The site considered here, on a bromodomain of human bromodomain-containing protein 2, posed a mixed chemical problem. Exposed aromatic and aliphatic side chains lay among lysines, an arginine and a short, partly polar loop. An antibody Fv had to cover the hydrophobic surface while giving the neighbouring charged and polar groups either a partner or access to water.

Target sequence: RVTNQLQYLHKVVMKALWKHQFAWPFRQPVDAVKLGLPDYHKIIKQPMDMGTIKRRLENNYYWAASECMQDFNTMFTNCYIYNKPTDDIVLMAQTLEKIFLQKVASM

Starting Fv: VH: QVQLVQSGAEVKKPGASVKVSCKAFGYTFTDAFIHWVRQAPGQGLEWVGWIHAEKGNTNYAQKFQGRVTMTRDTSISTAYMELSRLRSDDTAVYYCARVEEDGVGMDIWGQGTMVTVSS VL: DIQMTQSPSSVSASVGDRVTIACRASESVYIDLNWYQQRPGKAPQLLIYAADDLESGVPSRFSGSGSGTDFTLTINSLQPEDFATYYCQQTHGSQQTFGGGTKLEIK

Structure prediction before any mutation:
């Protein structure tokens, strides 16, 4: 379904996050084999990434904006669950999440 | 007016260290990264690394790992780059540059600081 | 590290010409590529970010294109103030690198 809020999540929020300098680890699903993370899928039961969210937005997969916002929250939470608080990837996720929340607040 | 103002030129001997400062004006210092980029005379640009102004996290180019330390003091909106065990091929202009936290490129640059390393 | 190769290393052109500068990455940097202009004796200035987005205040005669490994900066209708050296920069991954530069001389 297409709604004003879903269009905003696609055209404003995802557009800003997708092009960000820290976007590159989040543009595609975590490849546990390539990255050498054999325990990733034991710990993370609902993988999520911006590539998947973007494709869902493009294909009108979401019924409501809350569904899309939940996918973003899952992506960030997965990063915080799996990694140490001091890892660089956590700073990157925190930076993207700050931007996400700021833009959503204007929705 | 948004600007970055760097400390003055330095002349050093091999083996010494240099610390360059970069003071921010006209924007919220903690809403950005400070990158450091150097340029040897007549040469191209070389990325040294970045520091997150609020959190203090750093990321250094591999070439400088172990010789460079980036810090900041948020109370005076100032970033620092210290390069140790200087050698003659560290002679360069050192720039600081801003990347906004929600931005992508280095949109504001300092005037540059010439560091000359000679015996 | 990802090596960035710029070509040509220098070019002379006349006012009004179209100039194209190439930047090639040793491996895919997706869209994580910026272009900078540096006038003699001055700090660099951002022209293009995320491969094809024009920085605010940059004249529309500048454009960027490409993705992956091959990128192009184009200057349409060259002006006297475009005399400068142009650098590409990749920001894909933790190690950022610049191209070697292209010096543009205006006849």
């Amino acid at each position: 379904r297409v709604t004003n809020q879903l269009q905003y999540l696609h055209k404003v929020v995802m557009k800003a996050l997708w092009k960000h300098q820290f976007a590159w680890p989040f543009r595609q699903p975590v490849d546990a084999v390539k990255l050498g993370l054999p325990d990733y899928h034991k710990i993370i039961k609902q993988p999520m990434d911006m590539g998947t969210i973007k494709r869902r937005l493009e294909n009108n997969y979401y019924w409501a904006a809350s569904e899309c916002m939940q996918d973003f929250n899952t992506m960030f939470t997965n990063c915080y669950i799996y990694n140490k608080p001091t890892d660089d990837i956590v700073l990157m996720a925190q930076t993207l999440e700050k931007i996400f929340l700021q833009k959503v607040a204007s929705m | 007016q948004v600007q970055l103002v760097q400390s003055g030129a330095e002349v050093k001997k091999p083996g010494a260290s240099v610390k360059v400062s970069c003071k921010a004006f006209g924007y919220t210092f903690t809403d950005a990264f400070i990158h450091w980029v150097r340029q040897a005379p007549g040469q191209g640009l070389e990325w040294v690394g970045w520091i997150h102004a609020e959190k203090g996290n750093t990321n250094y180019a591999q070439k400088f790992q172990g010789r460079v330390t980036m810090t900041r003091d948020t109370s005076i909106s100032t970033a620092y780059m210290e390069l140790s065990r200087l050698r003659s091929d560290d002679t360069a202009v050192y720039y600081c540059a801003r990347v906004e936290e929600d931005g992508v490129g280095m949109d504001i640059w300092g005037q540059g600081t010439m560091v000359t390393v000679s015996s | 590290d990802i090596q960035m190769t710029q070509s040509p290393s220098s070019v002379s052109a006349s006012v009004g010409d179209r100039v194209t500068i190439a930047c090639r990455a040793s491996e895919s940097v997706y869209i994580d590529l910026n272009w900078y202009q540096q006038r003699p004796g001055k700090a660099p200035q951002l022209l293009i970010y995320a491969a094809d987005d024009l920085e605010s205040g940059v004249p529309s005669r500048f454009s960027g294109s490409g993705s992956g490994t091959d990128f192009t900066l184009t200057i349409n209708s060259l002006q006297p103030e475009d005399f400068a050296t142009y650098y590409c920069q990749q920001t894909h991954g933790s190690q950022q690198t610049f191209g070697g530069g292209t010096k543009l001389e205006i006849k």

Binding was never measured; all structures and outcomes here came from computational prediction. Residues are numbered sequentially along each chain, rather than by an antibody scheme. Binder residues carry the prefix VH or VL, and unprefixed residues belong to the target.

In the starting model, VH Phe33 and VH Trp50 rested against Phe22, while several CDR-H2 side chains surrounded Leu91. Acidic residues met the target's positive charges: VH Glu54 and VH Glu101 paired with Lys98, VL Asp32 with Arg27, and VL Asp53 with Lys19. Each variant was built on and compared with the working design, meaning the best so far, initially this Fv.

## Variant 1: three loops

VH H35Q + VH D102Y + VL A50Q gave a large predicted loss. Previously, VH His35 had grazed Gln21, VH Asp102 had lain against Ile99, and VL Ala50 against Lys19. The variant could not be placed reliably on the target, so its contacts were unknown. The larger tyrosine in CDR-H3 or glutamine in CDR-L2 may have crowded the interface, but no single replacement could be blamed. None was kept.

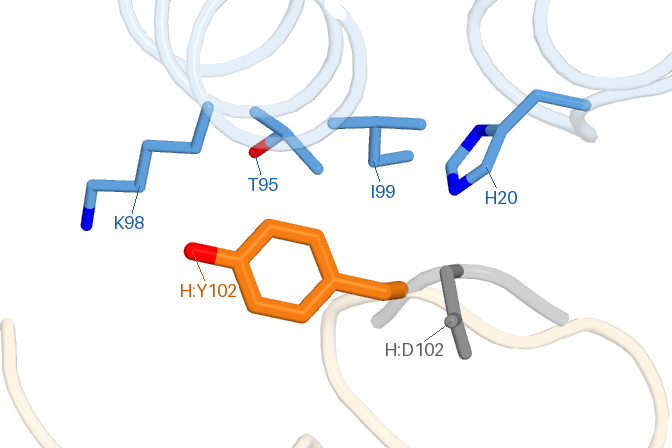
VH D102Y is shown with target His20, Thr95, Lys98 and Ile99, with the old side chain in gray, the new one in orange and target residues in blue. Each close-up shows one of several predicted models, with close polar atoms joined by dashes; some don't hold up in repeat predictions, and the text doesn't count them.

## Variant 2: VL position 91

The predicted effect of VL T91I was positive. In CDR-L3, the threonine had only brushed Gln21 and Trp24, whereas isoleucine packed against Gln21. Isoleucine keeps threonine's branched shape but exchanges the hydroxyl for an ethyl group, which probably filled the space beside the glutamine more fully. This became the working design.

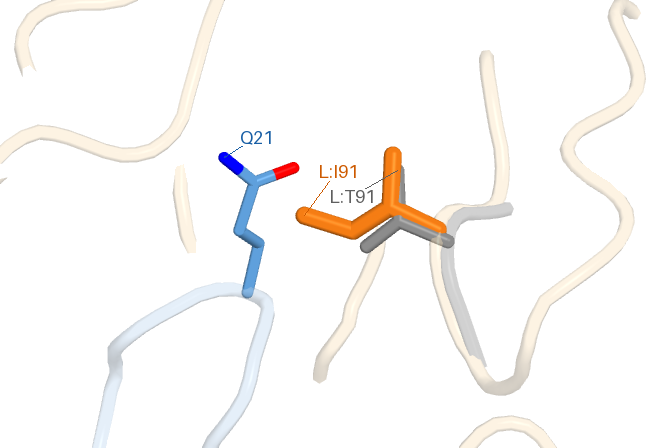
VL T91I is shown beside target Gln21.

## Variant 3: larger side chains

VH V99M + VL Y30W + VL G93L was a far poorer predicted binder. VL Tyr30 in CDR-L1 had hydrogen-bonded to Trp18 and leaned on both Trp18 and Arg27. VH Val99 and VL Gly93 had made only marginal contact with Gln21 and Trp24, respectively. All three replacements added bulk, perhaps more than the site could accommodate, although the lack of a trustworthy pose left this untested. The variant was discarded.

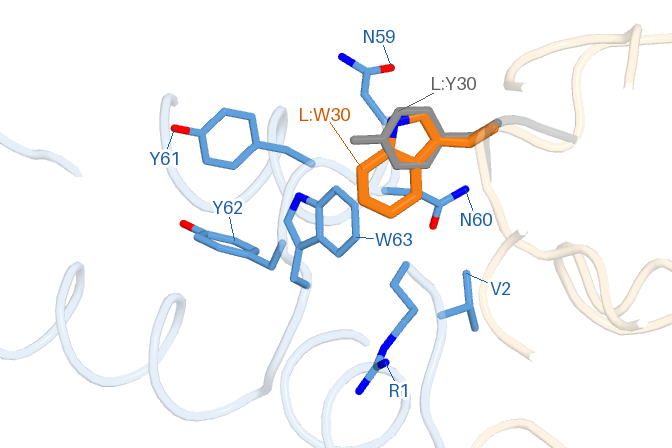
VL Y30W is shown with the old binder laid onto the new pose, near target residues including Arg1, Tyr61, Tyr62 and Trp63.

## Variant 4: VL position 93

VL G93S left predicted binding essentially unchanged. Serine, like glycine, only skimmed Trp24. A small side chain apparently fitted at this point in CDR-L3 without finding a useful partner, and the working design retained glycine.

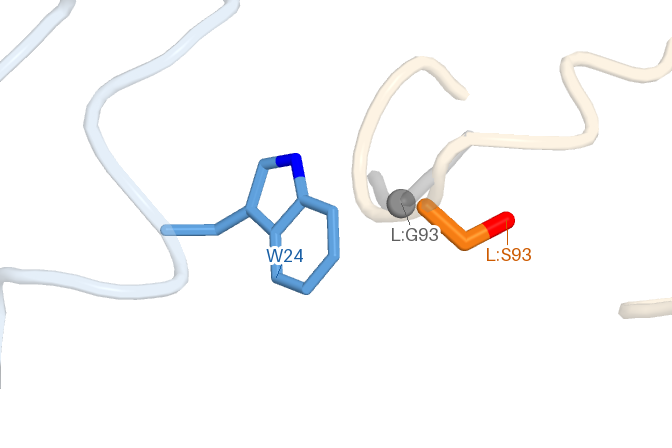
VL G93S is shown beside target Trp24.

## Variant 5: two tyrosines and a valine

VH H52Y + VL L33V + VL S94Y produced a large predicted gain. VL Ser94 in CDR-L3 had scarcely reached Trp24, but tyrosine settled against both Trp24 and Met92. An aromatic ring offers a broad surface to an indole and a flexible methionine, making this a plausible source of the gain. VH Tyr52 contacted Leu91 as histidine had, and VL position 33 had no persistent target contact in either form.

Elsewhere, VL Ile31 now met Lys19 and VL His92 met Trp24, while VH Glu101 drew away from Thr95. This variant alone could not divide the credit among the replacements, and all three were carried forward.

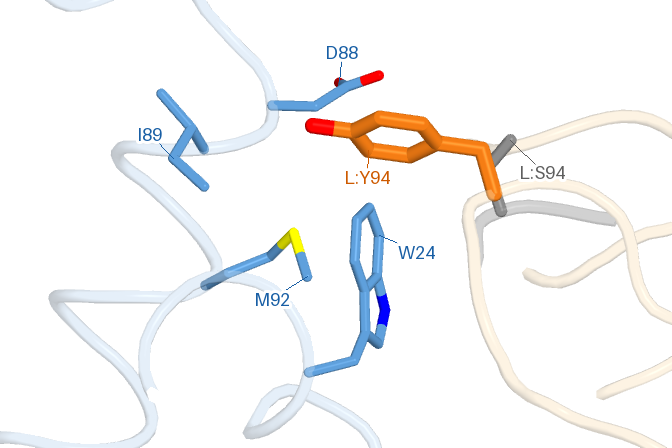
VL S94Y is shown with target Trp24, Asp88, Ile89 and Met92.

## Variant 6: VH position 52

The reversion VH Y52H was neutral in the prediction. Either ring packed against Leu91. With histidine, VH Asp31 gained a salt bridge to Lys98, VH Lys55 reached Leu91 and VH Glu101 returned to Thr95, while VL Ile31 left Lys19. Tyrosine therefore seemed dispensable here, pointing to the two VL replacements as the source of the preceding gain. The working design kept VH Tyr52.

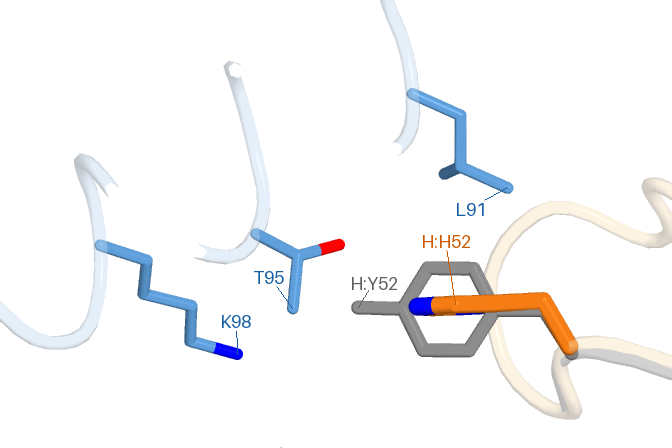
VH Y52H is shown with target Leu91, Thr95 and Lys98.

## Variant 7: CDR-H3 and CDR-L3

For VH E100N + VH G103T + VL Y94F, the predicted effect was strongly negative. VH Glu100 had lightly touched Gln21, VH Gly103 had skirted His20 and Gln21, and VL Tyr94 had covered Trp24 and Met92. No dependable pose emerged afterwards. Threonine in place of glycine might have restricted the CDR-H3 backbone or crowded the target loop, but the lost charge or tyrosine hydroxyl could also have mattered. The set was dropped.

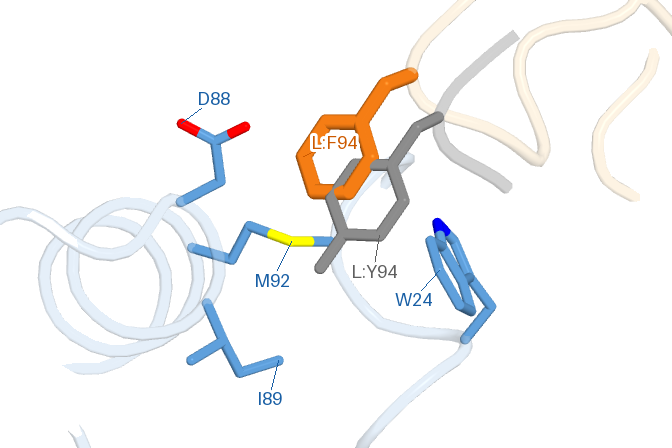
VL Y94F is shown with target Trp24, Asp88, Ile89 and Met92.

## Variant 8: an aspartate and two serines

VH E54D + VL Y30S + VL G93S brought neither a clear predicted gain nor a loss. The shorter VH Asp54 in CDR-H2 lost the salt bridge to Lys98. VL Ser30 gave up tyrosine's packing and its hydrogen bond to Trp18, bonding to Arg27 instead, and VL Ser93 stayed at the fringe of Trp24.

Nearby, VL Ile31 gained contact with Arg27, VL Ile91 formed a backbone hydrogen bond to Trp24, and VL Tyr94 reached Asp88, while VH Trp50 left Phe22. These shifts may have offset one another. The working design stood.

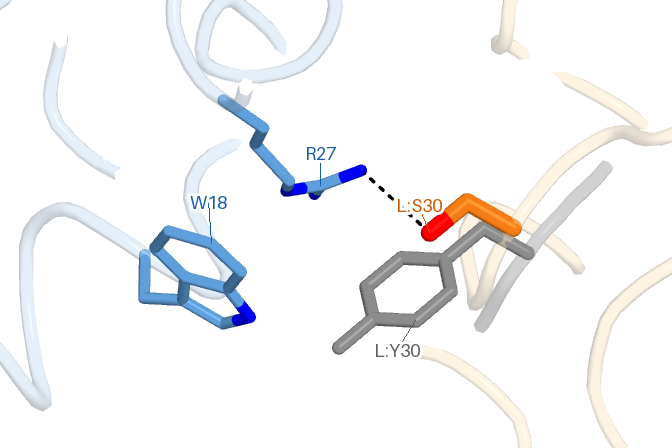
VL Y30S is shown beside target Trp18 and Arg27.

## Variant 9: VH position 35

VH H35T was a comparable predicted binder and was not adopted. The CDR-H1 histidine had barely reached Gln21, and threonine made no lasting target contact, so there was probably little to lose. VH Asp102 gained a salt bridge to Lys103 and VL Tyr94 met Asp88. At Lys19, packing by VH Val104 replaced that by VL Ile31 and VL Asp53.

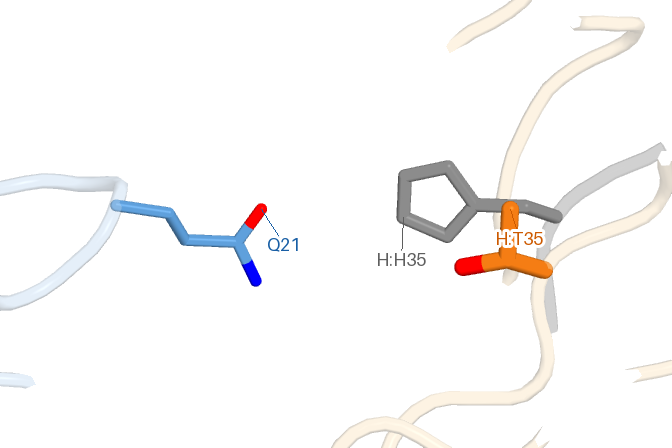
VH H35T is shown beside target Gln21.

## Variant 10: CDR-H1

VH D31W + VH F33K led to a large predicted loss and was rejected. VH Asp31 had been at the edge of Lys98, while VH Phe33 had packed against Phe22. Lysine removed that aromatic pairing and introduced a positive charge facing an already basic site, a reasonable explanation for the loss. The bulky tryptophan could also have contributed, and the new pose was too uncertain to tell.

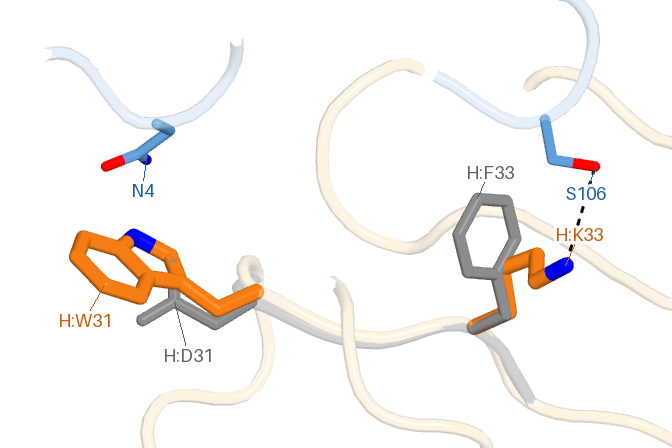
VH D31W + VH F33K is shown with the old binder laid onto the new pose, near target Asn4 and Ser106.

## Variant 11: a lysine and two serines

VH E54K + VL Y30S + VL G93S had little predicted effect. The salt bridge from VH position 54 gave way to a like charge near Lys98. VL Ser30 again traded tyrosine's contacts for a hydrogen bond to Arg27, and VL Ser93 remained marginal to Trp24. VL Ile31 picked up Arg27, and VL Tyr94 picked up Asp88.

Since both shortening and charge reversal were tolerated alongside the same serines, the VH Glu54 bridge probably contributed little, as is common for ion pairs screened by water. Nothing was carried forward.

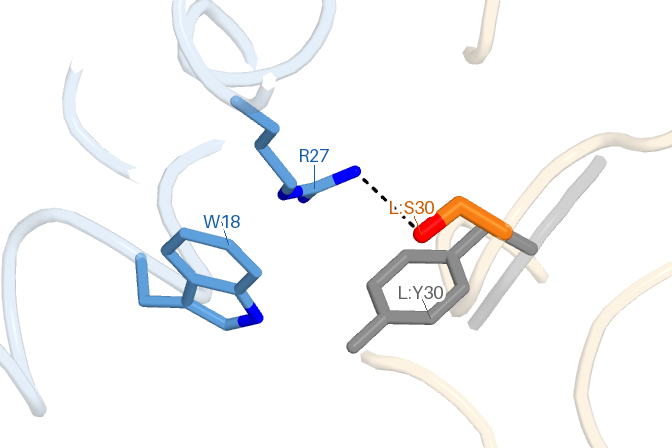
VL Y30S is shown with target Trp18 and Arg27.

## Variant 12: a shorter acid and two reversions

VH E101D + VL V33L + VL I91T made a much poorer predicted binder. VH Asp101 preserved the backbone hydrogen bond to His20 and the salt bridge to Lys98, but lost glutamate's packing against that lysine. VL Thr91 fell back to glancing contacts with Gln21 and Trp24, and VL position 33 still had no steady contact. VL Ile31 and VL Asp53 stopped packing against Lys19, although VL Tyr94 gained Asp88.

Undoing the favourable isoleucine from variant 2 probably explained part of the loss, while the shares of the other replacements remained unresolved. The working design was retained.

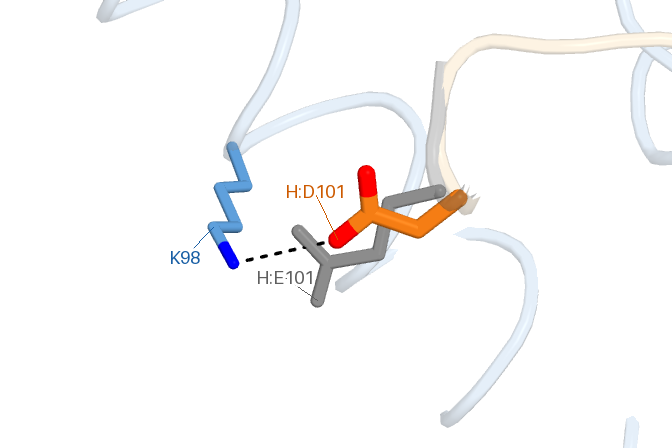
VH E101D is shown beside target Lys98.

## Variant 13: VL positions 30 and 93

VL Y30N + VL G93S yielded a slight predicted gain. VL Asn30 stayed against Arg27 but lost tyrosine's hydrogen bond and packing with Trp18, while VL Ser93 hardly touched Trp24, like the glycine before it. These contacts did not explain the improvement. Serine alone had been neutral in an earlier background, which tentatively implicated asparagine or the combination. Both entered the working design.

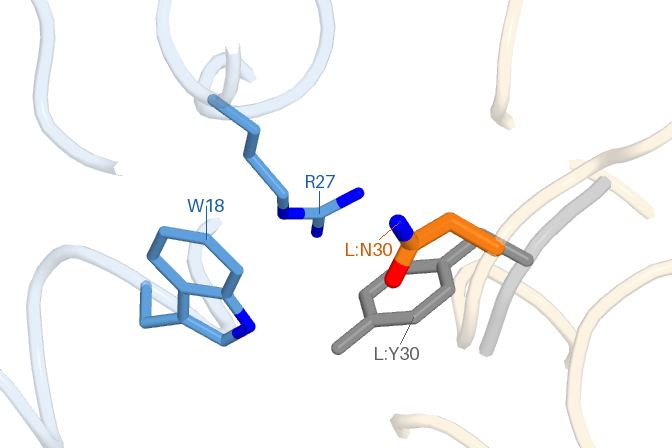
VL Y30N is shown with target Trp18 and Arg27.

## Variant 14: two aliphatic residues and a glycine

With VH E100L + VL V29I + VL S93G, predicted binding stayed about level. VH Glu100 by now made a backbone hydrogen bond to Gln21, and leucine preserved it, consistent with a bond that did not need the acidic side chain. VL Ile29 just reached Arg27, where valine had made no steady contact, and VL Gly93 grazed Trp24 as serine had. VH Trp50 lost contact with Leu91. The replacements were not kept.

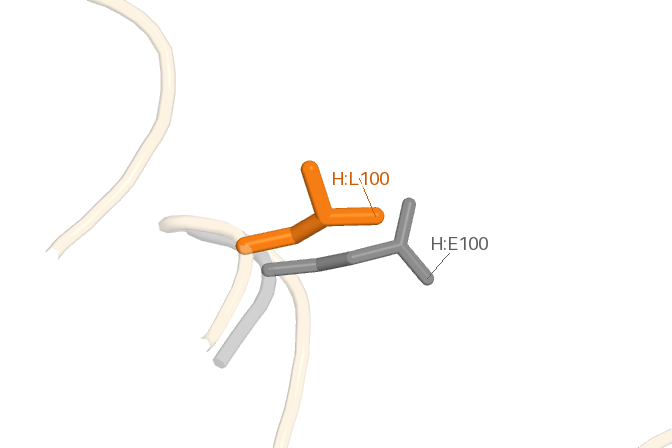
VH E100L is shown with no target residue close enough to be drawn.

## What the predictions favoured

The best design was variant 13, a far better predicted binder than the starting Fv. It carried VH H52Y + VL Y30N + VL L33V + VL T91I + VL G93S + VL S94Y.

Final Fv: VH: QVQLVQSGAEVKKPGASVKVSCKAFGYTFTDAFIHWVRQAPGQGLEWVGWIYAEKGNTNYAQKFQGRVTMTRDTSISTAYMELSRLRSDDTAVYYCARVEEDGVGMDIWGQGTMVTVSS VL: DIQMTQSPSSVSASVGDRVTIACRASESVNIDVNWYQQRPGKAPQLLIYAADDLESGVPSRFSGSGSGTDFTLTINSLQPEDFATYYCQQIHSYQQTFGGGTKLEIK

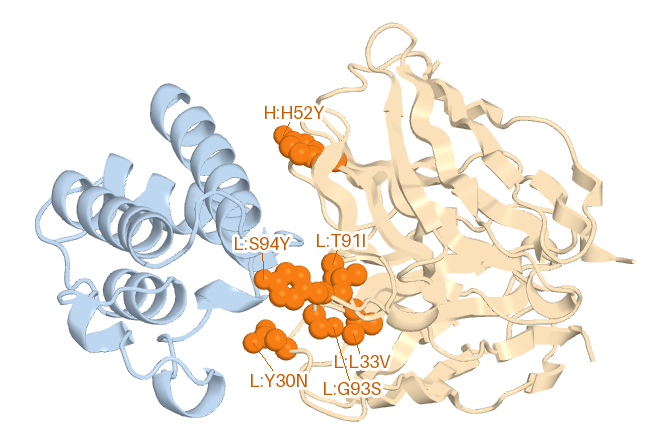
The whole final complex is shown with the target in pale blue, the binder in pale orange and side chains that differ from the start as orange spheres.

The predictions favoured fuller packing from CDR-L3. Isoleucine at VL position 91, against Gln21, was the only replacement to give a predicted gain on its own. Tyrosine at VL position 94 covered Trp24, Asp88 and Met92, though its benefit was never separated from that of VL Val33. Aromatic residues also carried the other side of the interface, with VH Phe33 on Phe22, and VH Trp50 and either tyrosine or histidine at VH position 52 on Leu91.

Around these contacts, the best model kept acids opposite the target's positive charges: VL Asp32 at Arg27, VL Asp53 at Lys19 and VH Glu101 at Lys98. CDR-H3 held His20 and Gln21 through backbone hydrogen bonds, including one from VH Gly103. Small polar residues sufficed at VL position 30, glycine or serine suited VL position 93, and VH position 54 tolerated either charge.

The changes to avoid were less certain, because every large predicted loss involved several replacements. Those combinations argued against putting a charge at VH position 33, shortening VH Glu101 while giving up VL Ile91, and adding substantial bulk at VH positions 102 and 103 or VL positions 50 and 93.